# Reading a minibinder's interface with a DUF3553 domain-containing protein

The target is a DUF3553 domain-containing protein, or possibly one domain of it: MATKKRLSYRLDRLPVIYPFNRRADNNIQLGDLVYYGPSPEYYGIGEVVRCVEGHCIVDFRGTGMLNIEKDALAMKYLIPIHKLNLGHILKST

The starting design is a minibinder of 66 residues: GLPISPREAEVFLSIIEQLAAFFSASGRRRGFERYVEMAAREPSYARYVRVNEREIREIPRFYFEQ

A model of the two together, with the target as the first chain:
């Protein structure tokens, strides 16, 4: 069985963002692509497939370090990748 | 526009590779392309897309063309 290779473009370089360091609105909606801010490499990037009060079920498809497919995560930890402001985030850290 | 630091480029390319990995895990190349198109219009991403056009073209080929 063939497995997909990686280019290894610094996969663990997504900005680490804790809830107490947030500077942007994290209004998470169904279909958003997100990552786990405190340890971005754990899950990788996933898609929000369900929202409940304060939490989302996110499908990461096993692409992160922990090979997690679906998991329930508190919305405050989820960072929507389409709204990242790299210049502001890097200055703050 | 202002120059992009090496650290900013590393973060941006990490996002691109992780997106390609995510979409390739379900064979959704068009999904990846849609996100790049949206990123090209977003103020926070547009200059990163412009400066890294080669890598944005090369990375998805690696993940999707096997």
């Amino acid at each position: 069985m063939a497995t997909k290779k990686r280019l290894s473009y610094r996969l663990d370089r997504l900005p680490v963002i804790y809830p107490f360091n947030r500077r942007a609105d994290n209004n998470i909606q169904l279909g958003d692509l997100v990552y786990y801010g405190p340890s971005p490499e754990y899950y990788g990037i996933g898609e929000v497939v369900r929202c409940v009060e304060g939490h989302c079920i996110v499908d990461f498809r096993g692409t992160g370090m922990l090979n997690i497919e679906k998991d329930a995560l508190a919305m405050k930890y989820l960072i929507p990748i389409h709204k990242l402001n790299l210049g502001h985030i890097l200055k703050s850290t | 526009g202002l120059p992009i630091s090496p650290r900013e480029a590393e973060v941006f390319l990490s996002i691109i590779e992780q997106l390609a990995a995510f979409f390739s895990a379900s064979g959704r190349r068009r999904g990846f392309e849609r996100y790049v198109e949206m990123a090209a219009r977003e103020p926070s991403y547009a200059r990163y897309v412009r400066v890294n056009e080669r890598e944005i073209r090369e990375i998805p080929r690696f993940y999707f063309e096997q």

Every structure and binding verdict here comes from computation, not from experiment.

The site combines target loops with a few strands. The binder's first helix runs past the target's Leu90, Leu86, Leu14 and Ile45 to Leu33, where charged Glu47 and Arg61 also lie. A binder loop meets the target stretch from Ile81 to Leu84, and the fourth helix rests near the target's N-terminus. Each variant is built on the best design so far and compared with it, and its mutations carry forward only if it comes out ahead.

## Gln18→Phe + Phe22→Thr + Arg28→Pro

What happens when the first helix gains one aromatic ring and loses another, and the following loop takes a proline?

Prediction: The variant comes out behind. Originally, binder Gln18 lies against target Leu11, Leu14 and Ile45, binder Phe22 covers target Leu33, Gly46, Glu47 and Arg61, and binder Arg28 forms a salt bridge with that glutamate. The variant cannot be placed reliably, so its contacts are unknown. Losing the ring or the charge could each contribute.

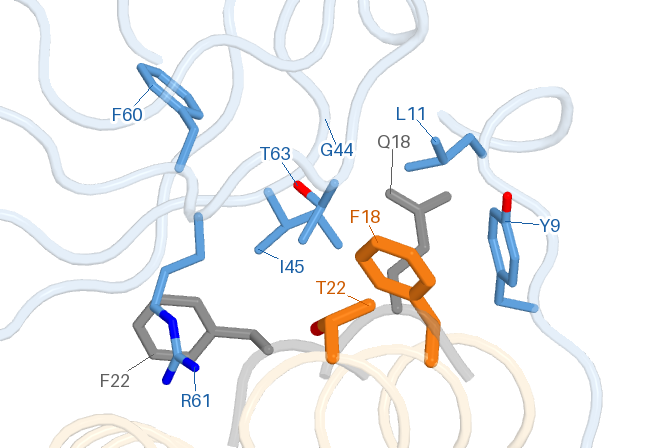
Gln18→Phe and Phe22→Thr near target Leu11, Ile45 and Arg61, with old side chains gray, new ones orange and target residues blue. Only one of the repeated predictions is pictured each time, with dashes for its possible hydrogen bonds; some don't hold up in repeat predictions, and the text doesn't count them.

## Ser44→Asn

Does an amide serve better than a hydroxyl in the loop after the second helix?

Prediction: The mutation is tolerated, with no real gain, so serine stays. Its hydrogen bond to the backbone of target Leu84 disappears, and asparagine finds no lasting partner. New contacts elsewhere, from binder Glu8 to target Gly87 and binder Ile15 to target Leu86, may compensate.

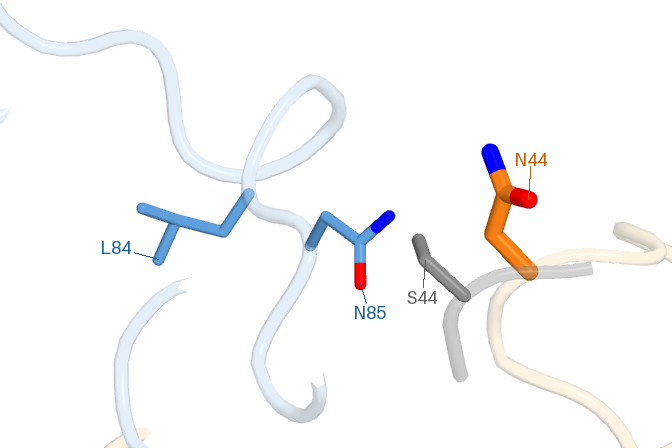
Ser44→Asn beside target Leu84 and Asn85.

## Tyr45→Met

How does the same loop respond when a flexible side chain replaces an aromatic one?

Prediction: Methionine is predicted to be highly advantageous and is kept. Tyrosine touches target Ile81 and His82 and hydrogen-bonds to the Ile81 backbone, whereas methionine lies along target His82, Lys83 and Leu84. A pliable nonpolar chain may fit this stretch well enough to outweigh the lost hydrogen bond.

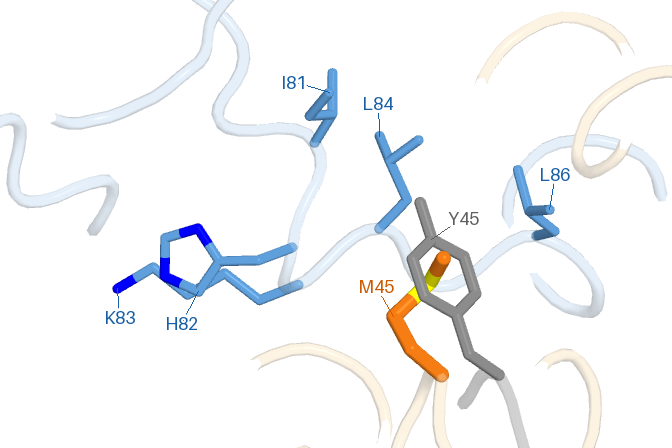
Tyr45→Met with target Ile81, His82, Lys83 and Leu84.

## Tyr63→Trp

What does a larger ring do in the fourth helix?

Prediction: This variant is expected to be a weaker binder. Neither residue keeps a steady hold on the target, and the contacts do not explain the decline.

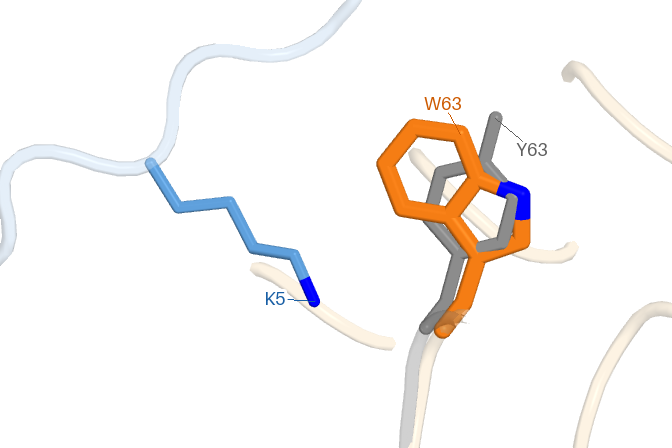
Tyr63→Trp near target Lys5, with the old binder overlaid on the new pose.

## Tyr63→Arg

And what about a positive charge at that position?

Prediction: Computed affinity is far lower, and no dependable binding arrangement emerges. Since binder Tyr63 has no persistent target contact, yet both replacements do worse, it may support the binder's own structure.

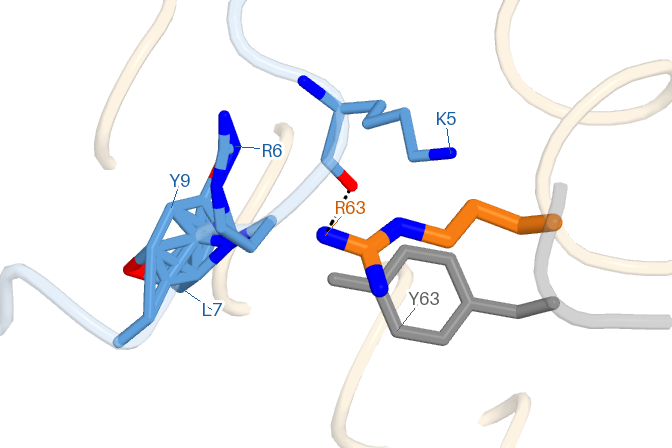
Tyr63→Arg with target Lys5, Arg6, Leu7 and Tyr9.

## Ser26→Arg

How does arginine fare at the end of the first helix?

Prediction: It comes out ahead and joins the best design so far. Serine hydrogen-bonds to target Arg61. Arginine rests against that residue, bonds to its backbone and forms a salt bridge with target Asp59. Reaching the acid probably offsets the cost of bringing two positive charges close together.

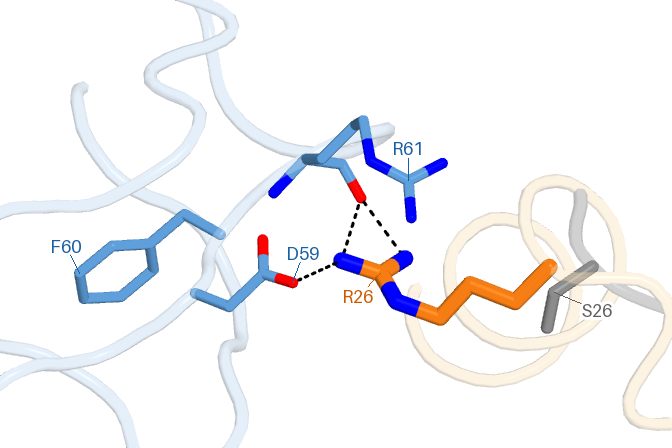
Ser26→Arg alongside target Asp59, Phe60 and Arg61.

## Phe12→Leu

What follows from putting a smaller hydrophobic residue in the first helix?

Prediction: The change is predicted to be severely damaging. Phenylalanine only grazes target Leu86, and leucine actually makes fuller contact with it. Elsewhere, however, binder Glu8 loses its hydrogen bond to target Gly87, and binder Arg28 its salt bridge to target Glu47. The ring may help position the whole helix.

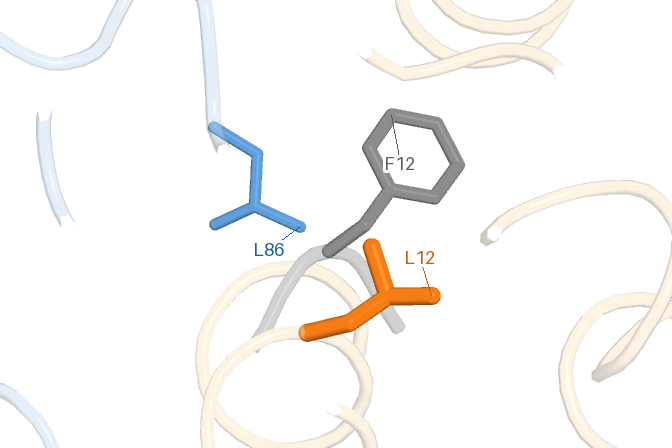
Phe12→Leu next to target Leu86.

## Phe62→Arg

Does trading this fourth-helix ring for a charge make a difference?

Prediction: Modelled affinity is lower. Phenylalanine leans on target Lys5, while arginine has no consistent contact. The target's N-terminal segment is rich in lysine and arginine, so it plausibly disfavors another positive charge.

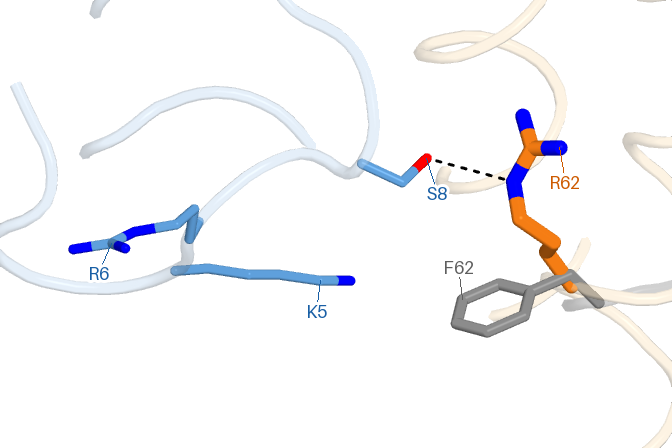
Phe62→Arg near target Lys5, Arg6 and Ser8.

## Ala21→Gly

What is the effect of removing a methyl group from the first helix?

Prediction: The glycine variant falls behind. Both residues merely brush target Gly62 and Thr63, but the backbone of binder Ala25 loses its hydrogen bond to target Arg61, and binder Glu10 leaves target Arg13. Glycine tends to loosen helices, which could account for these changes.

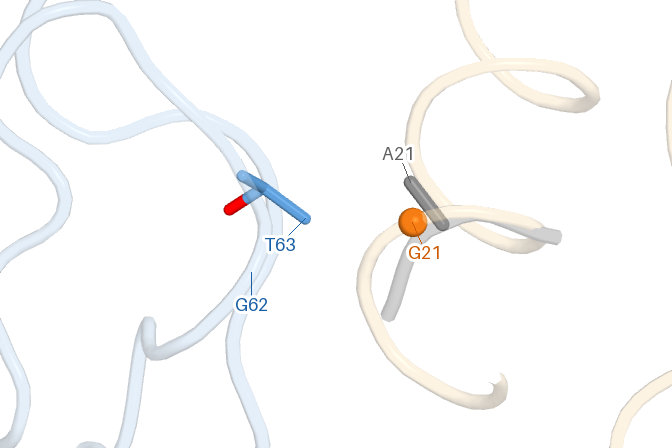
Ala21→Gly beside target Gly62 and Thr63.

## Phe22→His

How does a polar ring compare with a nonpolar one late in the first helix?

Prediction: Histidine is tolerated but offers no advantage, so phenylalanine remains. Both cover target Leu33, Gly46 and Glu47, and histidine adds a hydrogen bond to the glutamate. That bond may only repay the cost of taking a polar group out of water.

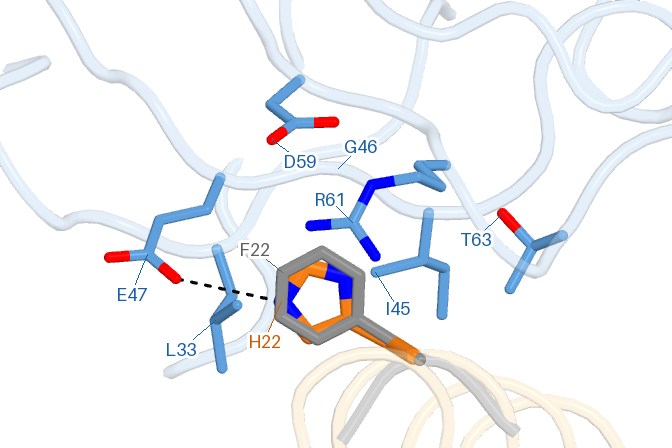
Phe22→His with target Leu33, Gly46 and Glu47.

## Leu13→Ala + Ala39→Leu + Glu42→Ser

What if side chains shrink in the first helix and the central loop while one grows in the second helix?

Prediction: The variant is expected to be a stronger binder, and all three mutations carry forward. Binder Ala13 still touches target Tyr9, as leucine does. Binder Leu39 reaches target His82, where alanine has no stable contact. Binder Ser42 hydrogen-bonds to that histidine's backbone, replacing glutamate's faint contact with target His82 and Lys83. A closer fit around the histidine is a plausible cause, though this variant cannot separate the three effects.

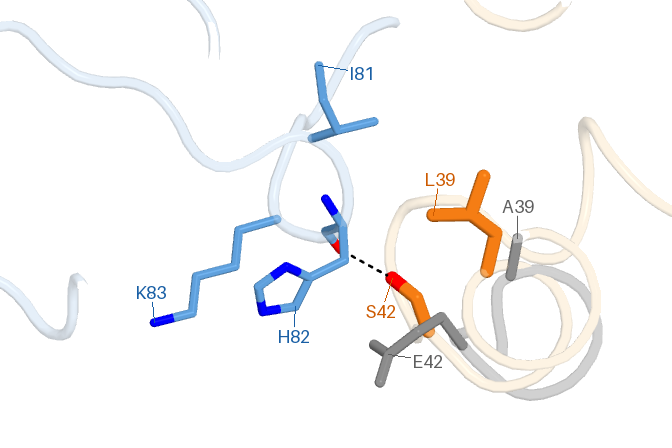
Glu42→Ser and Ala39→Leu near target Ile81, His82 and Lys83.

## Ala13→Leu + Ser42→Glu + Met45→Ile

What comes of reversing two of those mutations and putting a branched residue at loop position 45?

Prediction: Computed affinity is about the same, and the set is not adopted. Binder Leu13 keeps the contact with target Tyr9. Binder Glu42 touches target His82 without serine's hydrogen bond, and binder Ile45 retains target His82 but gives up target Leu84. These positions seem to allow some latitude, although opposing effects could cancel.

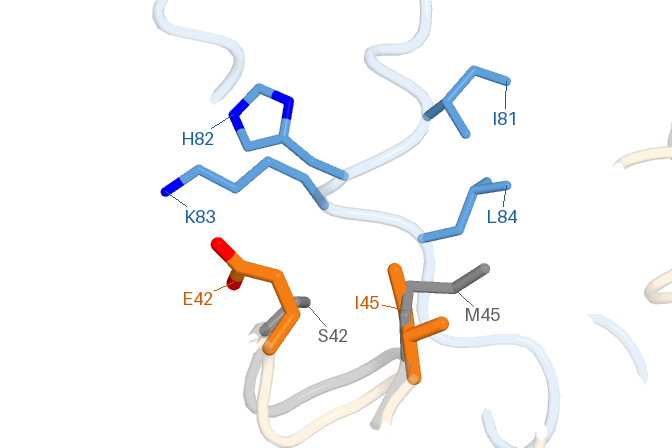
Met45→Ile and Ser42→Glu along target Ile81 to Leu84.

## Glu17→Trp + Arg26→Ala + Tyr48→Asn

How does the design respond to removing two first-helix charges and a third-helix ring?

Prediction: The combination is predicted to be damaging. At binder position 17, contact moves from target Leu11 to target Tyr9. Binder Ala26 still touches target Arg61 but cannot bridge to target Asp59. Binder Tyr48 sits against target Leu86 and bonds to the backbone of target Gly87, whereas asparagine hardly reaches the leucine. Any of these changes could contribute.

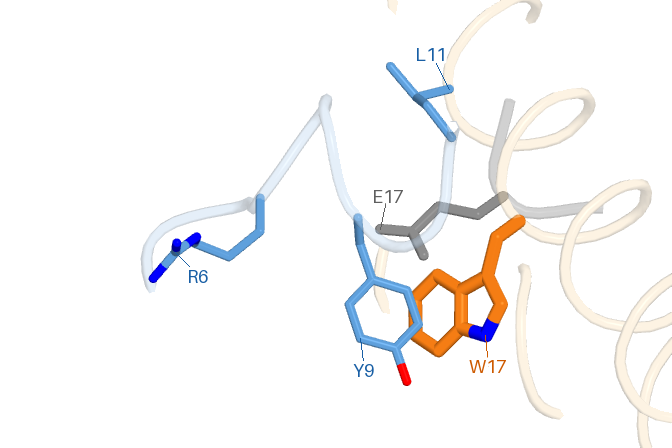
Glu17→Trp with target Arg6, Tyr9 and Leu11.

## Ser42→Glu

What does restoring this loop glutamate do by itself?

Prediction: The variant finishes level, so serine is retained. Glutamate exchanges the hydrogen bond to the backbone of target His82 for packing against that residue and a salt bridge with target Lys83. The two arrangements appear to be worth about the same.

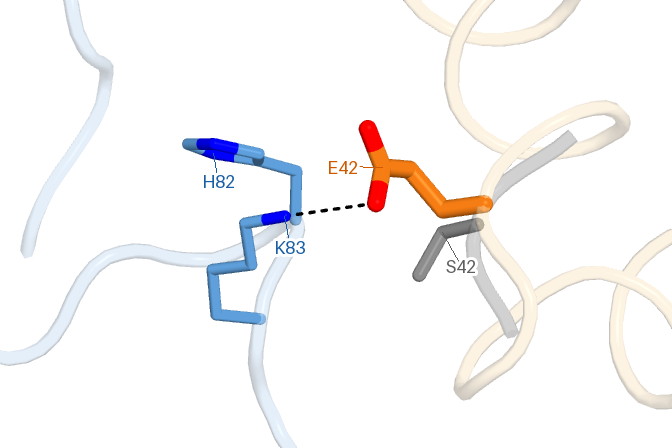
Ser42→Glu beside target His82 and Lys83.

## Ser44→Asn, in the altered loop

Does asparagine behave differently now that binder positions 42 and 45 have changed?

Prediction: Again it is tolerated without benefit and is not kept. Serine bonds to the backbone of target Leu84 and touches target Asn85. Asparagine touches both and bonds to the backbone of target Lys83 instead, apparently an even trade.

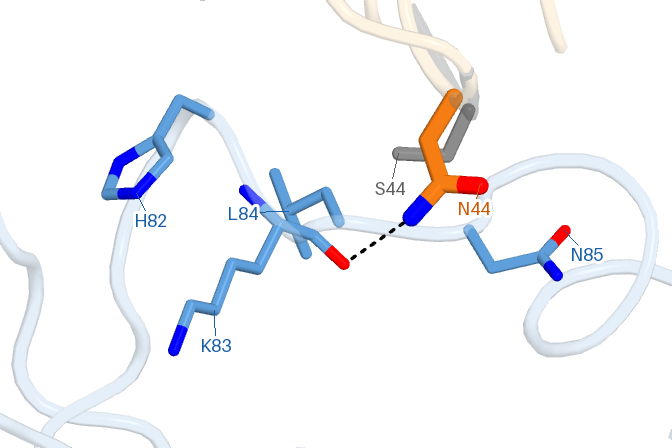
Ser44→Asn with target Lys83, Leu84 and Asn85.

## Glu17→Asp + Gln18→Met + Met45→Arg

What results from a shorter acid and a methionine in the first helix, together with a loop arginine?

Prediction: This variant comes out far behind. Beforehand, binder Glu17 meets target Leu11, binder Gln18 meets target Ile45, and binder Met45 lies on target His82 and Leu84. The new complex is too uncertain to assign contacts. Arginine may suit methionine's site poorly, but the helix mutations could equally be responsible.

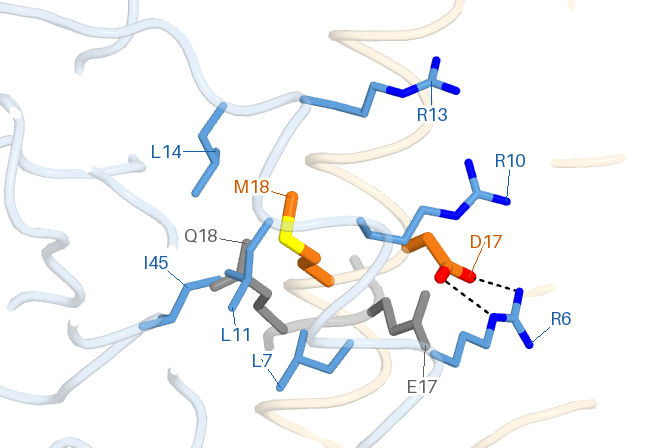
Gln18→Met and Glu17→Asp near target Leu11, Leu14 and Ile45.

## Leu39→Gln

How does a polar residue of similar size compare with leucine in the second helix?

Prediction: The result is expected to be a much weaker binder. Leucine sits against target His82, which glutamine scarcely touches. Binder Met38 and Ser42 also lose their contacts with that histidine. This single mutation suggests that leucine's nonpolar bulk helps hold the surrounding patch together.

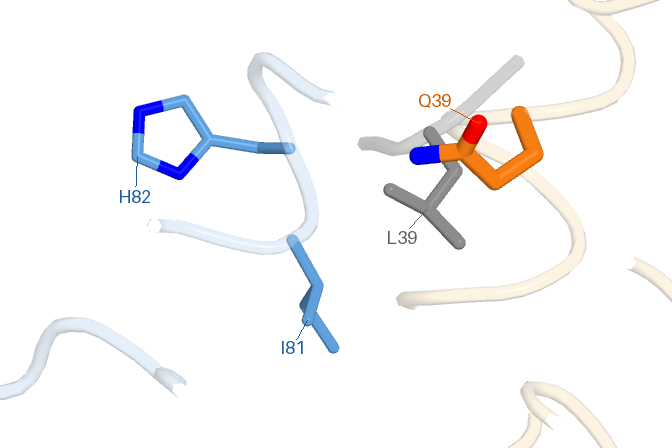
Leu39→Gln next to target Ile81 and His82.

## Phe62→Tyr

Does adding a hydroxyl to this fourth-helix ring matter?

Prediction: Modelled affinity is essentially unchanged, and phenylalanine stays. It contacts target Met1 and Leu7, while tyrosine keeps only the leucine. Together with the arginine result, this suggests that either aromatic ring suits the position better than a positive charge.

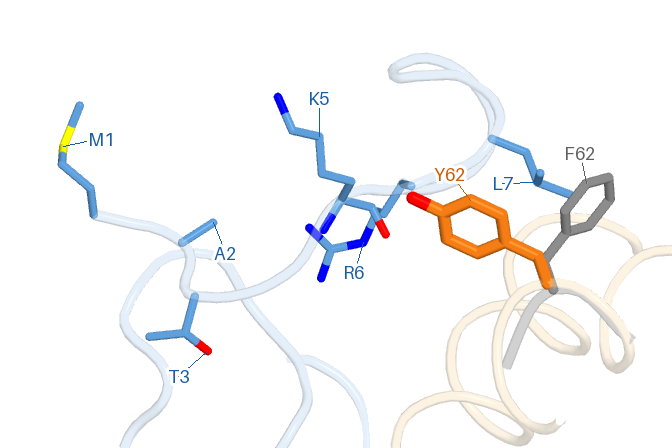
Phe62→Tyr with target Met1, Lys5 and Leu7.

## The best design overall

The best design carries Leu13→Ala + Ser26→Arg + Ala39→Leu + Glu42→Ser + Tyr45→Met. It comes out far ahead of the start in the prediction, and its interface is modelled with confidence.

Its sequence is: GLPISPREAEVFASIIEQLAAFFSARGRRRGFERYVEMLARSPSMARYVRVNEREIREIPRFYFEQ

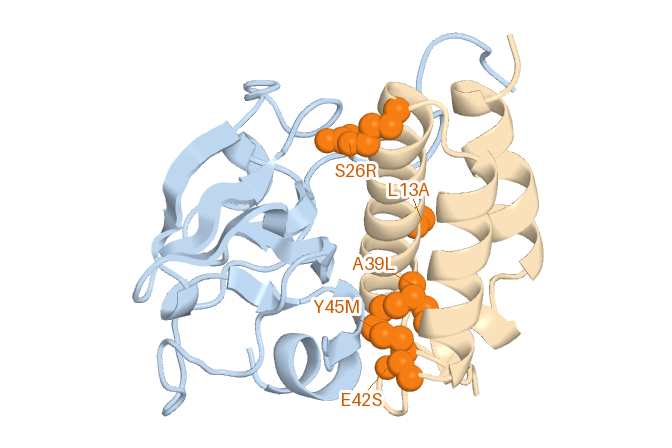
The whole final complex, with the target pale blue, the binder pale orange and side chains that differ from the start as orange spheres.

## What this target wants from a binder

The predictions favor a largely nonpolar face on the first helix. Binder Val11, Ile15, Leu19 and Phe23 cover target Leu86, Leu90, Leu14, Ile45 and Leu33, although no variant tests them. Binder position 22 accepts a ring of either phenylalanine or histidine, and position 26 does better with an arginine that reaches target Asp59.

Around target His82, the predictions favor nonpolar, nonaromatic side chains: leucine over glutamine at binder position 39, and methionine over tyrosine at 45. The polar binder positions 42 and 44 are more forgiving. Binder Tyr48 adds packing and a backbone hydrogen bond nearby, and phenylalanine or tyrosine at 62 suits the target's N-terminal segment.

The predictions argue against arginine at binder position 62, glycine at 21, leucine at 12, and tryptophan or arginine at 63. The original residues at those last three positions have little or no contact with the target, so sparse contact alone does not make a residue safe to change.